The target is a shikimate kinase from Cerasibacillus, an enzyme that phosphorylates shikimate on the route to aromatic amino acids. The binding site lies along helices near the end of the chain and extends to the neighbouring N-terminus, strands and loops. The binder is a helical miniprotein of 69 residues.

Target sequence: MTIVYLVGFMGSGKSTIAKRLSQLWNETYADTDQEIERMYEKKIPDIFIEQGESAFRDYESKVLKNLNEPIIATGGGIVERKENIEWMKQNGTIIYLYASFHEISKRLKDDMNRPLWGHSLEKRKILYKKRQAMYEACADITVDTDEKDVETVIQDIMECLNKSCMYLASYREVIIKSKER

Starting binder: MTESQKELMEIVKELLEVAEAQGLTDDPDYKELKALYERVAAENITNPYVMIEQKFLAKKLVKIVKAKQ

A model of the two together, with the target as the first chain:
Amino acid sequence: MTIVYLVGFMGSGKSTIAKRLSQLWNETYADTDQEIERMYEKKIPDIFIEQGESAFRDYESKVLKNLNEPIIATGGGIVERKENIEWMKQNGTIIYLYASFHEISKRLKDDMNRPLWGHSLEKRKILYKKRQAMYEACADITVDTDEKDVETVIQDIMECLNKSCMYLASYREVIIKSKER
Amino acid sequence: MTESQKELMEIVKELLEVAEAQGLTDDPDYKELKALYERVAAENITNPYVMIEQKFLAKKLVKIVKAKQ
């Protein structure tokens, strides 16, 4: 059993893409943010206000490890803890849904439900750049979502999955070495 | 089945043979990949999620095979 994890900045379309992949593949999907709110019976902004970010990250890590659906959309901050990245690498394939800072800013213009997004442009840029580096470093596959509809993003994901030559080359090296004797 | 999927099936088959030659037939990662490979071949499965699962399980087995080489 394996899991396909979608990572990316808030507003990158992770839940929408997870749902569409689940329909296409006839598999189930989950969303870590939705599961946190369901399990702890509290909205994420209220968790941040009442219990703080550290408590939210504890819940996020626990939920991530307890979910076993074939497709998981993760919260934008899933990469804030190294243990979450290690877990996802051990249990599945990580797809980064890339969206530029401009597109994210446009999609989130009036969204007040994102505790870390804040209203300061400088804080938004700092958060974006920090997390972009983390997503790029952990991802097996990166797909650009800028100016694309959902169906085009799905097609690009499918093409990347079919072209994943890096795994095949590593497998061939092992096979070739075994035959040198 | 696409050409890419056929290529994956051939590589997985060869990896399983390498693992067998190393005496890994009781290894849980070998068993899981072997069972999936046989099901894909018998049922002619083309679902991309199942191909991702094969690649993932193969990656795990490669680490074990490399450790014994």

All structures and binding outcomes here are computational estimates, and none has been measured. Mutated residues always belong to the binder, and the residues they touch belong to the target.

## Step 1: positions 55 and 62

Isoleucine goes in place of Lys55, which hydrogen-bonds with Leu161 and Tyr171, and tyrosine in place of Val62, which rests against Tyr171. Predicted affinity increases, and both mutations are kept. Ile55 lies against Ser164, Cys165 and Leu168, while Tyr62 spans Tyr171 and Val174. This largely nonpolar surface probably welcomes the added hydrophobic contact, though neither mutation can be credited alone.

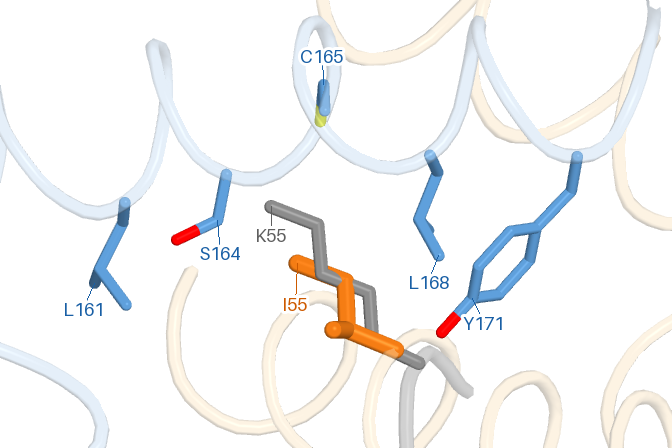
Isoleucine in place of Lys55 near Leu161, Cys165 and Leu168, with the old side chain gray, the new one orange and target residues blue. The close-ups each come from a single predicted structure, whose polar contacts are dashed; the text counts only contacts that most of the models share.

## Step 2: positions 4 and 10

Proline in place of Ser4, which touches Asn162, comes with serine in place of Glu10, which forms a salt bridge with Arg172. The variant is a poorer predicted binder than the best design so far. Pro4 meets Met166, and Ser10 hydrogen-bonds to Arg172. Trading a charge pair for a neutral hydrogen bond may be the cost.

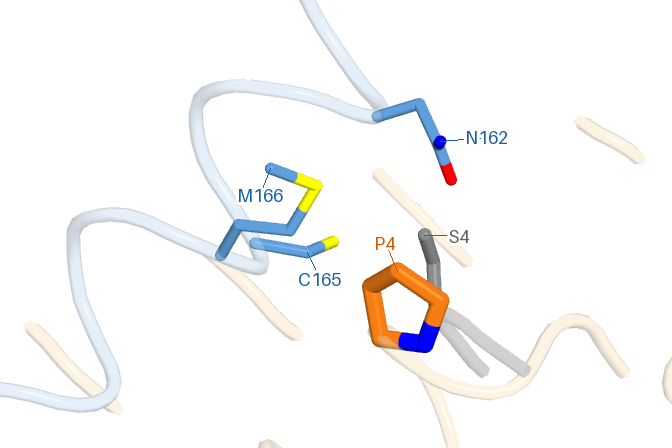
Proline in place of Ser4, near Asn162, Cys165 and Met166.

## Step 3: positions 49 and 56

Histidine replaces Tyr49, which hydrogen-bonds to the backbone of Thr2 and touches Val4, Trp25, Glu27 and Pro70. Leucine replaces Phe56, which lies against Thr2, Gln90, Asn91 and Gly92. The design is predicted to bind far worse, and no reliable bound arrangement emerges. Two broad rings have given way to smaller groups, which plausibly cover this region less well.

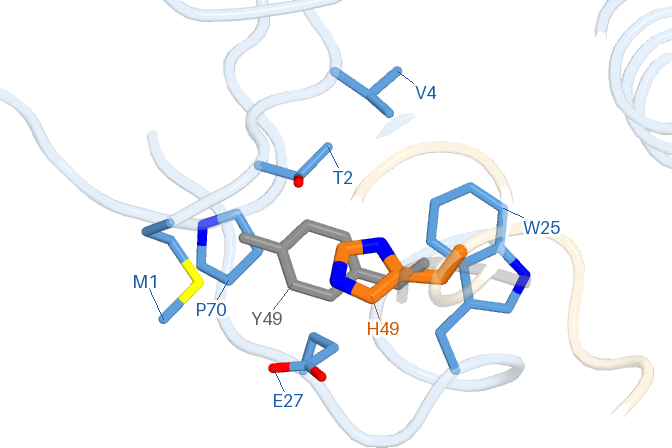
Histidine in place of Tyr49, near Thr2, Trp25, Glu27 and Pro70.

## Step 4: positions 4 and 15

Leucine takes the place of Ser4, next to Asn162, and tryptophan that of Leu15, which touches Ile175. Predicted affinity decreases. Yet Leu4 adds contact with Cys165, and Trp15 reaches Tyr171 and Val174 as well as Ile175. These gains do not explain the result, although the bulky indole may be hard to accommodate.

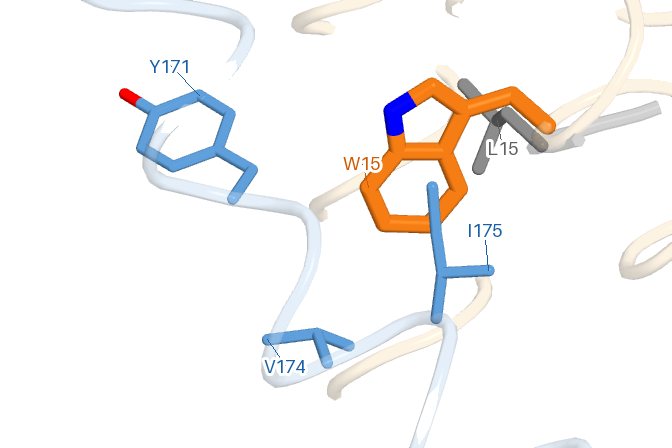
Tryptophan in place of Leu15, near Tyr171, Val174 and Ile175.

## Step 5: positions 58 and 59

Lysine in place of Ala58, which has no lasting target contact, accompanies isoleucine in place of Lys59, which lies along Tyr167 and Tyr171. The pair comes out far behind in the prediction, with no dependable placement of the binder. Lys58 may crowd its surroundings, or branched isoleucine may be unable to follow the path of the long, flexible lysine.

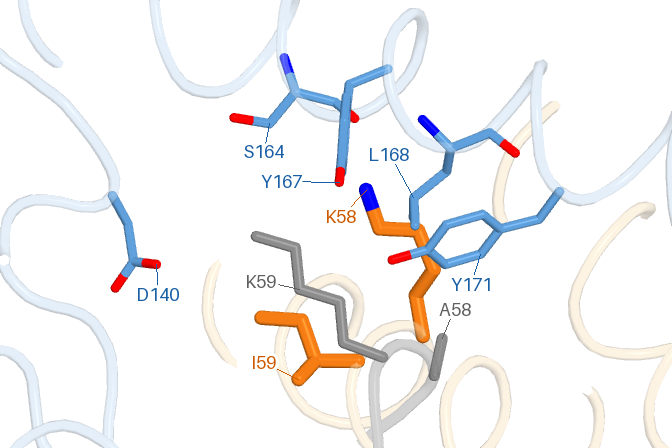
Lysine at 58 and isoleucine at 59, overlaid on the earlier design's pose near Tyr167, Leu168 and Tyr171.

## Step 6: positions 52 and 62

Leucine replaces Ile52, which touches Val4, Trp25 and Leu161, and valine returns in place of Tyr62, which covers Tyr171 and Val174. These mutations are predicted to destabilize the complex greatly. Leu52 retains only Leu161, and Val62 only Tyr171. Losing the ring's reach is a plausible cause, though leucine's different branching could also contribute.

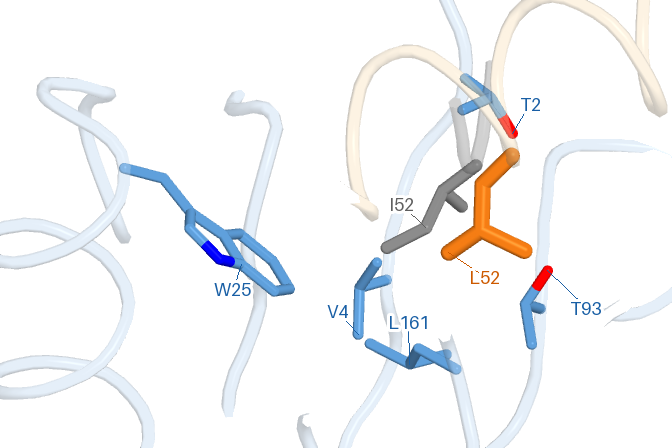
Leucine in place of Ile52, near Val4, Trp25 and Leu161.

## Step 7: positions 52 and 56

Alanine goes in place of Ile52, beside Val4, Trp25 and Leu161, and histidine in place of Phe56, beside Thr2 and Gln90 to Gly92. The result is a much poorer predicted binder, whose position on the target is uncertain. Both mutations remove nonpolar surface from the same helix face, probably leaving it underpacked.

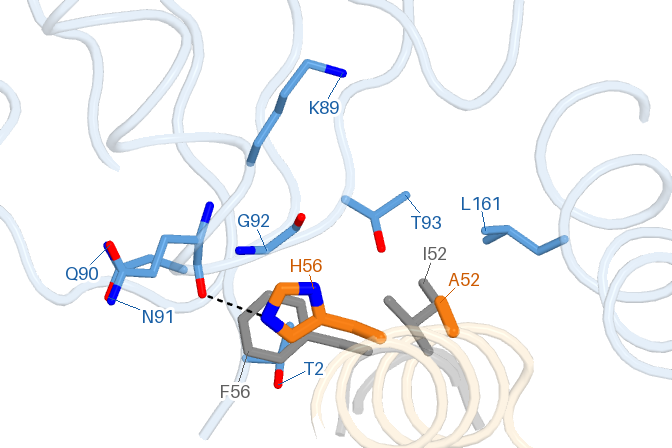
Alanine at 52 and histidine at 56, near Thr2, Gln90, Gly92 and Leu161.

## Step 8: positions 11 and 56

Glutamate replaces Ile11, which sits against Leu168 and Ala169, while histidine again replaces Phe56 beside Thr2 and Gln90 to Gly92. Predicted affinity decreases sharply, and the modelling yields no trustworthy complex. Burying a charge against nonpolar residues is usually costly, but the smaller, more polar ring at 56 is equally suspect.

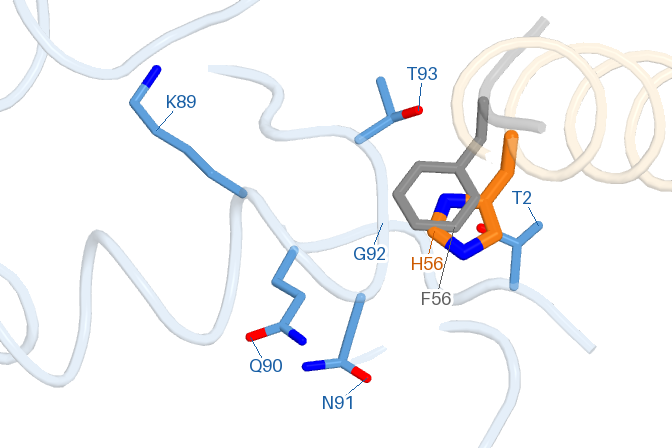
Histidine in place of Phe56, near Thr2, Gln90, Asn91 and Gly92.

## Step 9: positions 10 and 60

This step puts alanine in place of Glu10, the salt-bridge partner of Arg172, and glutamate in place of Lys60, which has no regular partner. The variant is predicted to bind much worse. Ala10 only grazes Arg172, and Glu60 finds no steady contact. As in step 2, the broken salt bridge is a likely factor, though reversing the charge at 60 could act indirectly.

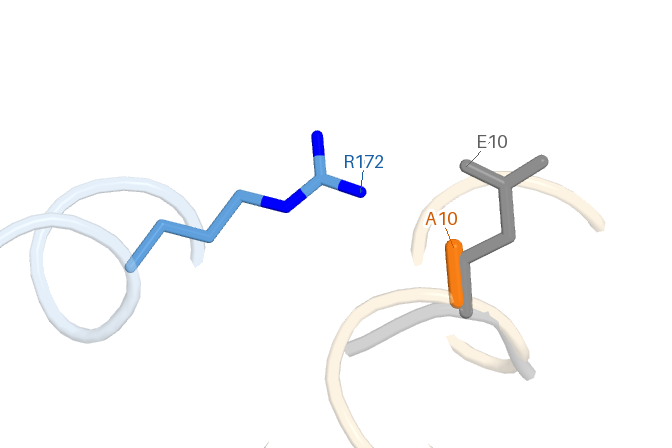
Alanine in place of Glu10, near Arg172.

## Step 10: positions 56 and 62

Threonine replaces Phe56, which bridges Thr2 and Gln90 to Gly92, and isoleucine replaces Tyr62, which touches Tyr171 and Val174. In the prediction, this design falls far behind. Thr56 reaches only Thr2, and Ile62 only Tyr171. Short, branched side chains apparently cannot span the surfaces that the rings cover.

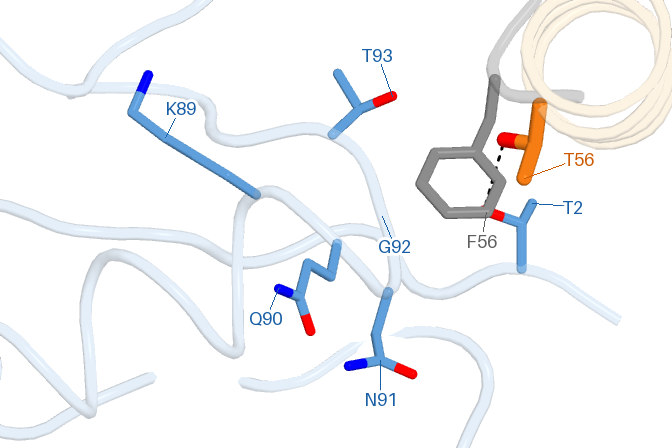
Threonine in place of Phe56, near Thr2, Gln90, Asn91 and Gly92.

## Step 11: positions 4 and 52

Proline goes in place of Ser4, next to Asn162, and valine in place of Ile52, which touches Val4, Trp25 and Leu161. The variant is a better predicted binder and becomes the best design so far. Pro4 stays against Asn162, while Val52 keeps only Leu161, so the contacts do not explain the gain. Proline may steady the start of the binder's first helix; its presence here also points toward Ser10 as the liability in step 2.

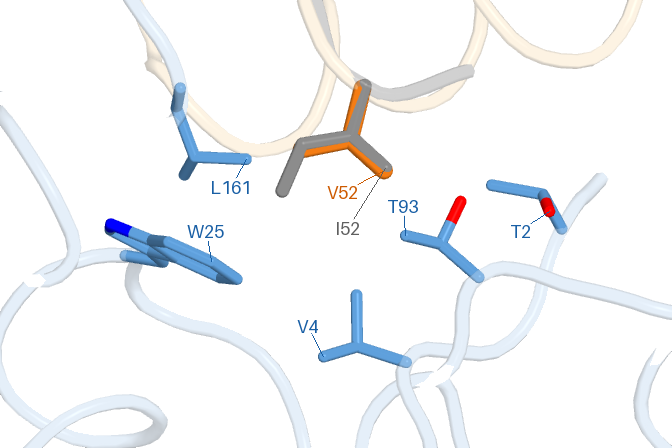
Valine in place of Ile52, near Val4, Trp25 and Leu161.

## Step 12: positions 50 and 51

Alanine in place of Val50, which makes no consistent target contact, joins glutamine in place of Met51, which rests on Leu161 and Cys165. A large decrease in predicted affinity follows. Ala50 remains unengaged, and Gln51 gives up the packing for a hydrogen bond to Asn162. That bond probably cannot repay the loss of methionine's hydrophobic cover.

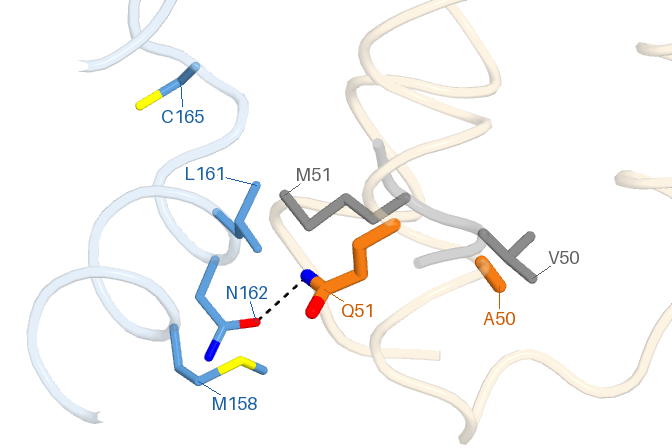
Alanine at 50 and glutamine at 51, near Leu161, Asn162 and Cys165.

## Step 13: positions 11 and 32

Valine replaces Ile11, now against Leu168 and Arg172, and glutamine replaces Glu32, which hydrogen-bonds to the backbone of Met1. Predicted affinity is essentially unchanged, and neither mutation is kept. Val11 preserves both contacts, while Gln32 loses the hydrogen bond. Unless the effects cancel, both that bond and isoleucine's extra carbon seem dispensable.

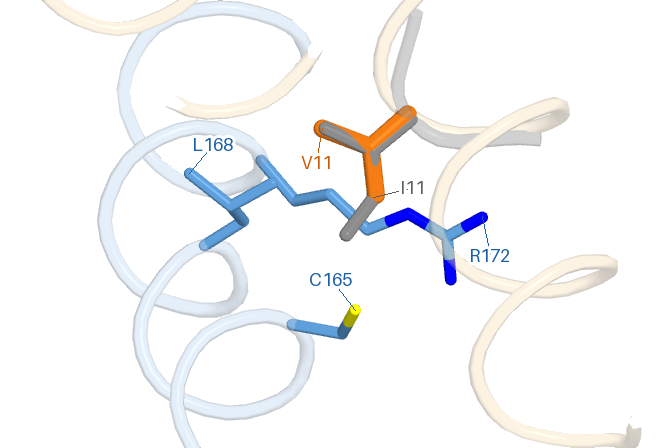
Valine in place of Ile11, near Cys165, Leu168 and Arg172.

## Step 14: positions 2 and 56

Asparagine replaces the binder's own Thr2, which has no stable contact, and arginine replaces Phe56, beside the target's Thr2 and Gln90 to Gly92. The design is predicted to bind worse. Asn2 finds no partner; Arg56 touches the target's Thr2 and Gly92 and hydrogen-bonds to the backbone of Gln90. Arginine has the reach, but probably matches this surface less well than a flat, nonpolar ring.

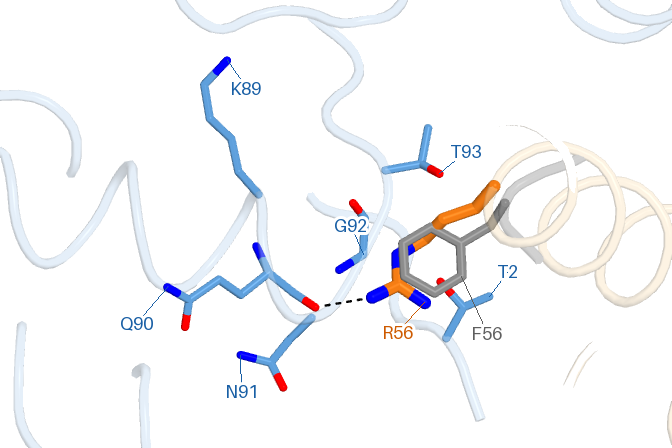
Arginine in place of Phe56, near the target's Thr2, Gln90 and Gly92.

## Step 15: positions 18 and 59

Glutamine goes in place of Val18, which touches Ile175, and isoleucine in place of Lys59, which lies along Tyr167 and Tyr171 and now pairs with Asp140. This is a far poorer predicted binder, with no convincing bound structure. Isoleucine cannot form the salt bridge, and glutamine puts an amide against a hydrophobic residue; either could be responsible.

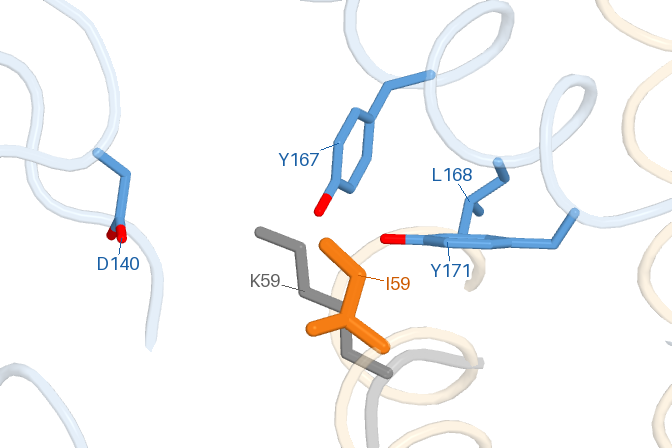
Isoleucine in place of Lys59, near Asp140, Tyr167 and Tyr171.

## Step 16: positions 7 and 11

Valine replaces both Glu7, which only brushes Arg172, and Ile11, which touches Leu168 and Arg172. The pair is predicted to stabilize the complex and is carried forward. Val7 settles against Met166, and Val11 adds Tyr171 to its contacts. Given step 13, exchanging a little-used charge for nonpolar contact at 7 seems the likelier source, although that mutation is never tried alone.

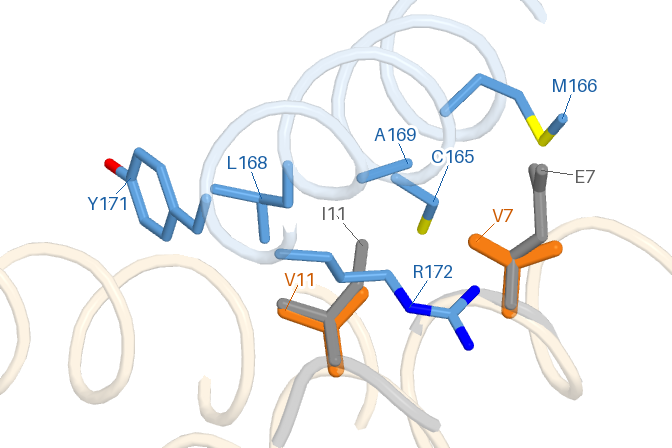
Valines at 7 and 11, near Met166, Leu168, Tyr171 and Arg172.

## Step 17: positions 52 and 59

Isoleucine returns in place of Val52, now touching Val4 and Leu161, and valine replaces Lys59, now against Leu168. The variant comes out far behind in the prediction. Ile52 regains Trp25, but Val59 scarcely reaches Leu168. Because earlier best designs tolerate Ile52, the likelier cause is again a short, branched residue at 59.

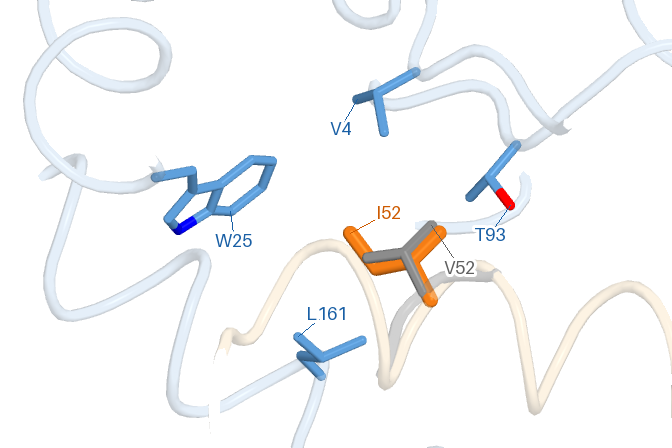
Isoleucine in place of Val52, near Val4, Trp25 and Leu161.

## Step 18: positions 15 and 62

Tryptophan in place of Leu15, which rests on Ile175, is paired with isoleucine in place of Tyr62, which covers Tyr171 and Val174. Predicted affinity decreases steeply. Trp15 touches all three target residues, while Ile62 keeps only Tyr171. The indole apparently cannot make up for the lost tyrosine and may itself fit poorly.

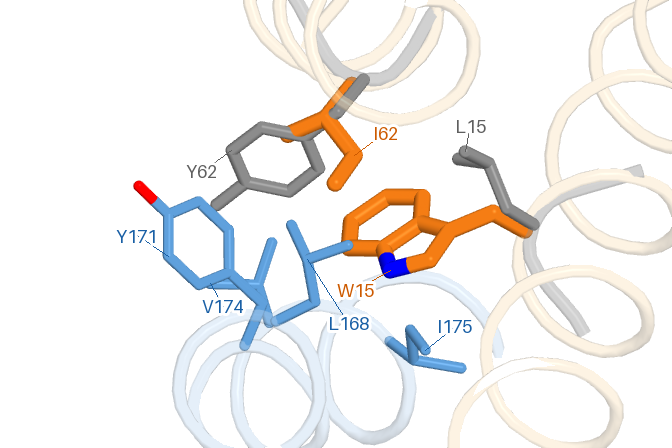
Tryptophan at 15 and isoleucine at 62, near Tyr171, Val174 and Ile175.

## What the target favors

The best design overall comes from step 16. It carries Pro4, Val7, Val11, Val52, Ile55 and Tyr62, and is a far better predicted binder than the start, with a confidently modelled interface.

Final binder: MTEPQKVLMEVVKELLEVAEAQGLTDDPDYKELKALYERVAAENITNPYVMVEQIFLAKKLYKIVKAKQ

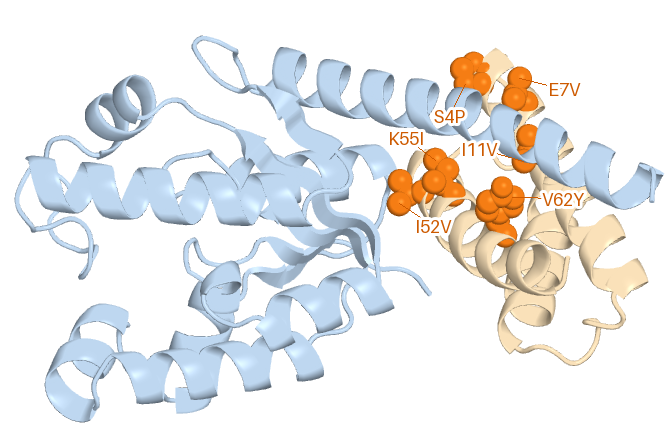
The final complex, with the target pale blue, the binder pale orange and side chains that differ from the start as orange spheres.

The binder's first and third helices carry the interface. Because mutations come in pairs, preferences at single positions remain inferences. The predictions favor aromatic rings at binder positions 49, 56 and 62: tyrosine by the target's Thr2 and Trp25, phenylalanine against its Gln90 to Gly92, and tyrosine across its Tyr171 and Val174.

Along the target's helical surface from Leu161 to Ile175, they favor modest nonpolar side chains: proline at binder position 4, valine at 7, 11, 18 and 52, leucine at 15, methionine at 51 and isoleucine at 55. Two charged binder residues also appear worth keeping: Glu10, paired with the target's Arg172, and the long Lys59.

The predictions argue against replacing the three rings, putting polar groups at binder positions 11, 18 or 51, shortening Lys59 to a branched residue, or introducing tryptophan at 15. Extra contacts alone do not ensure better predicted binding.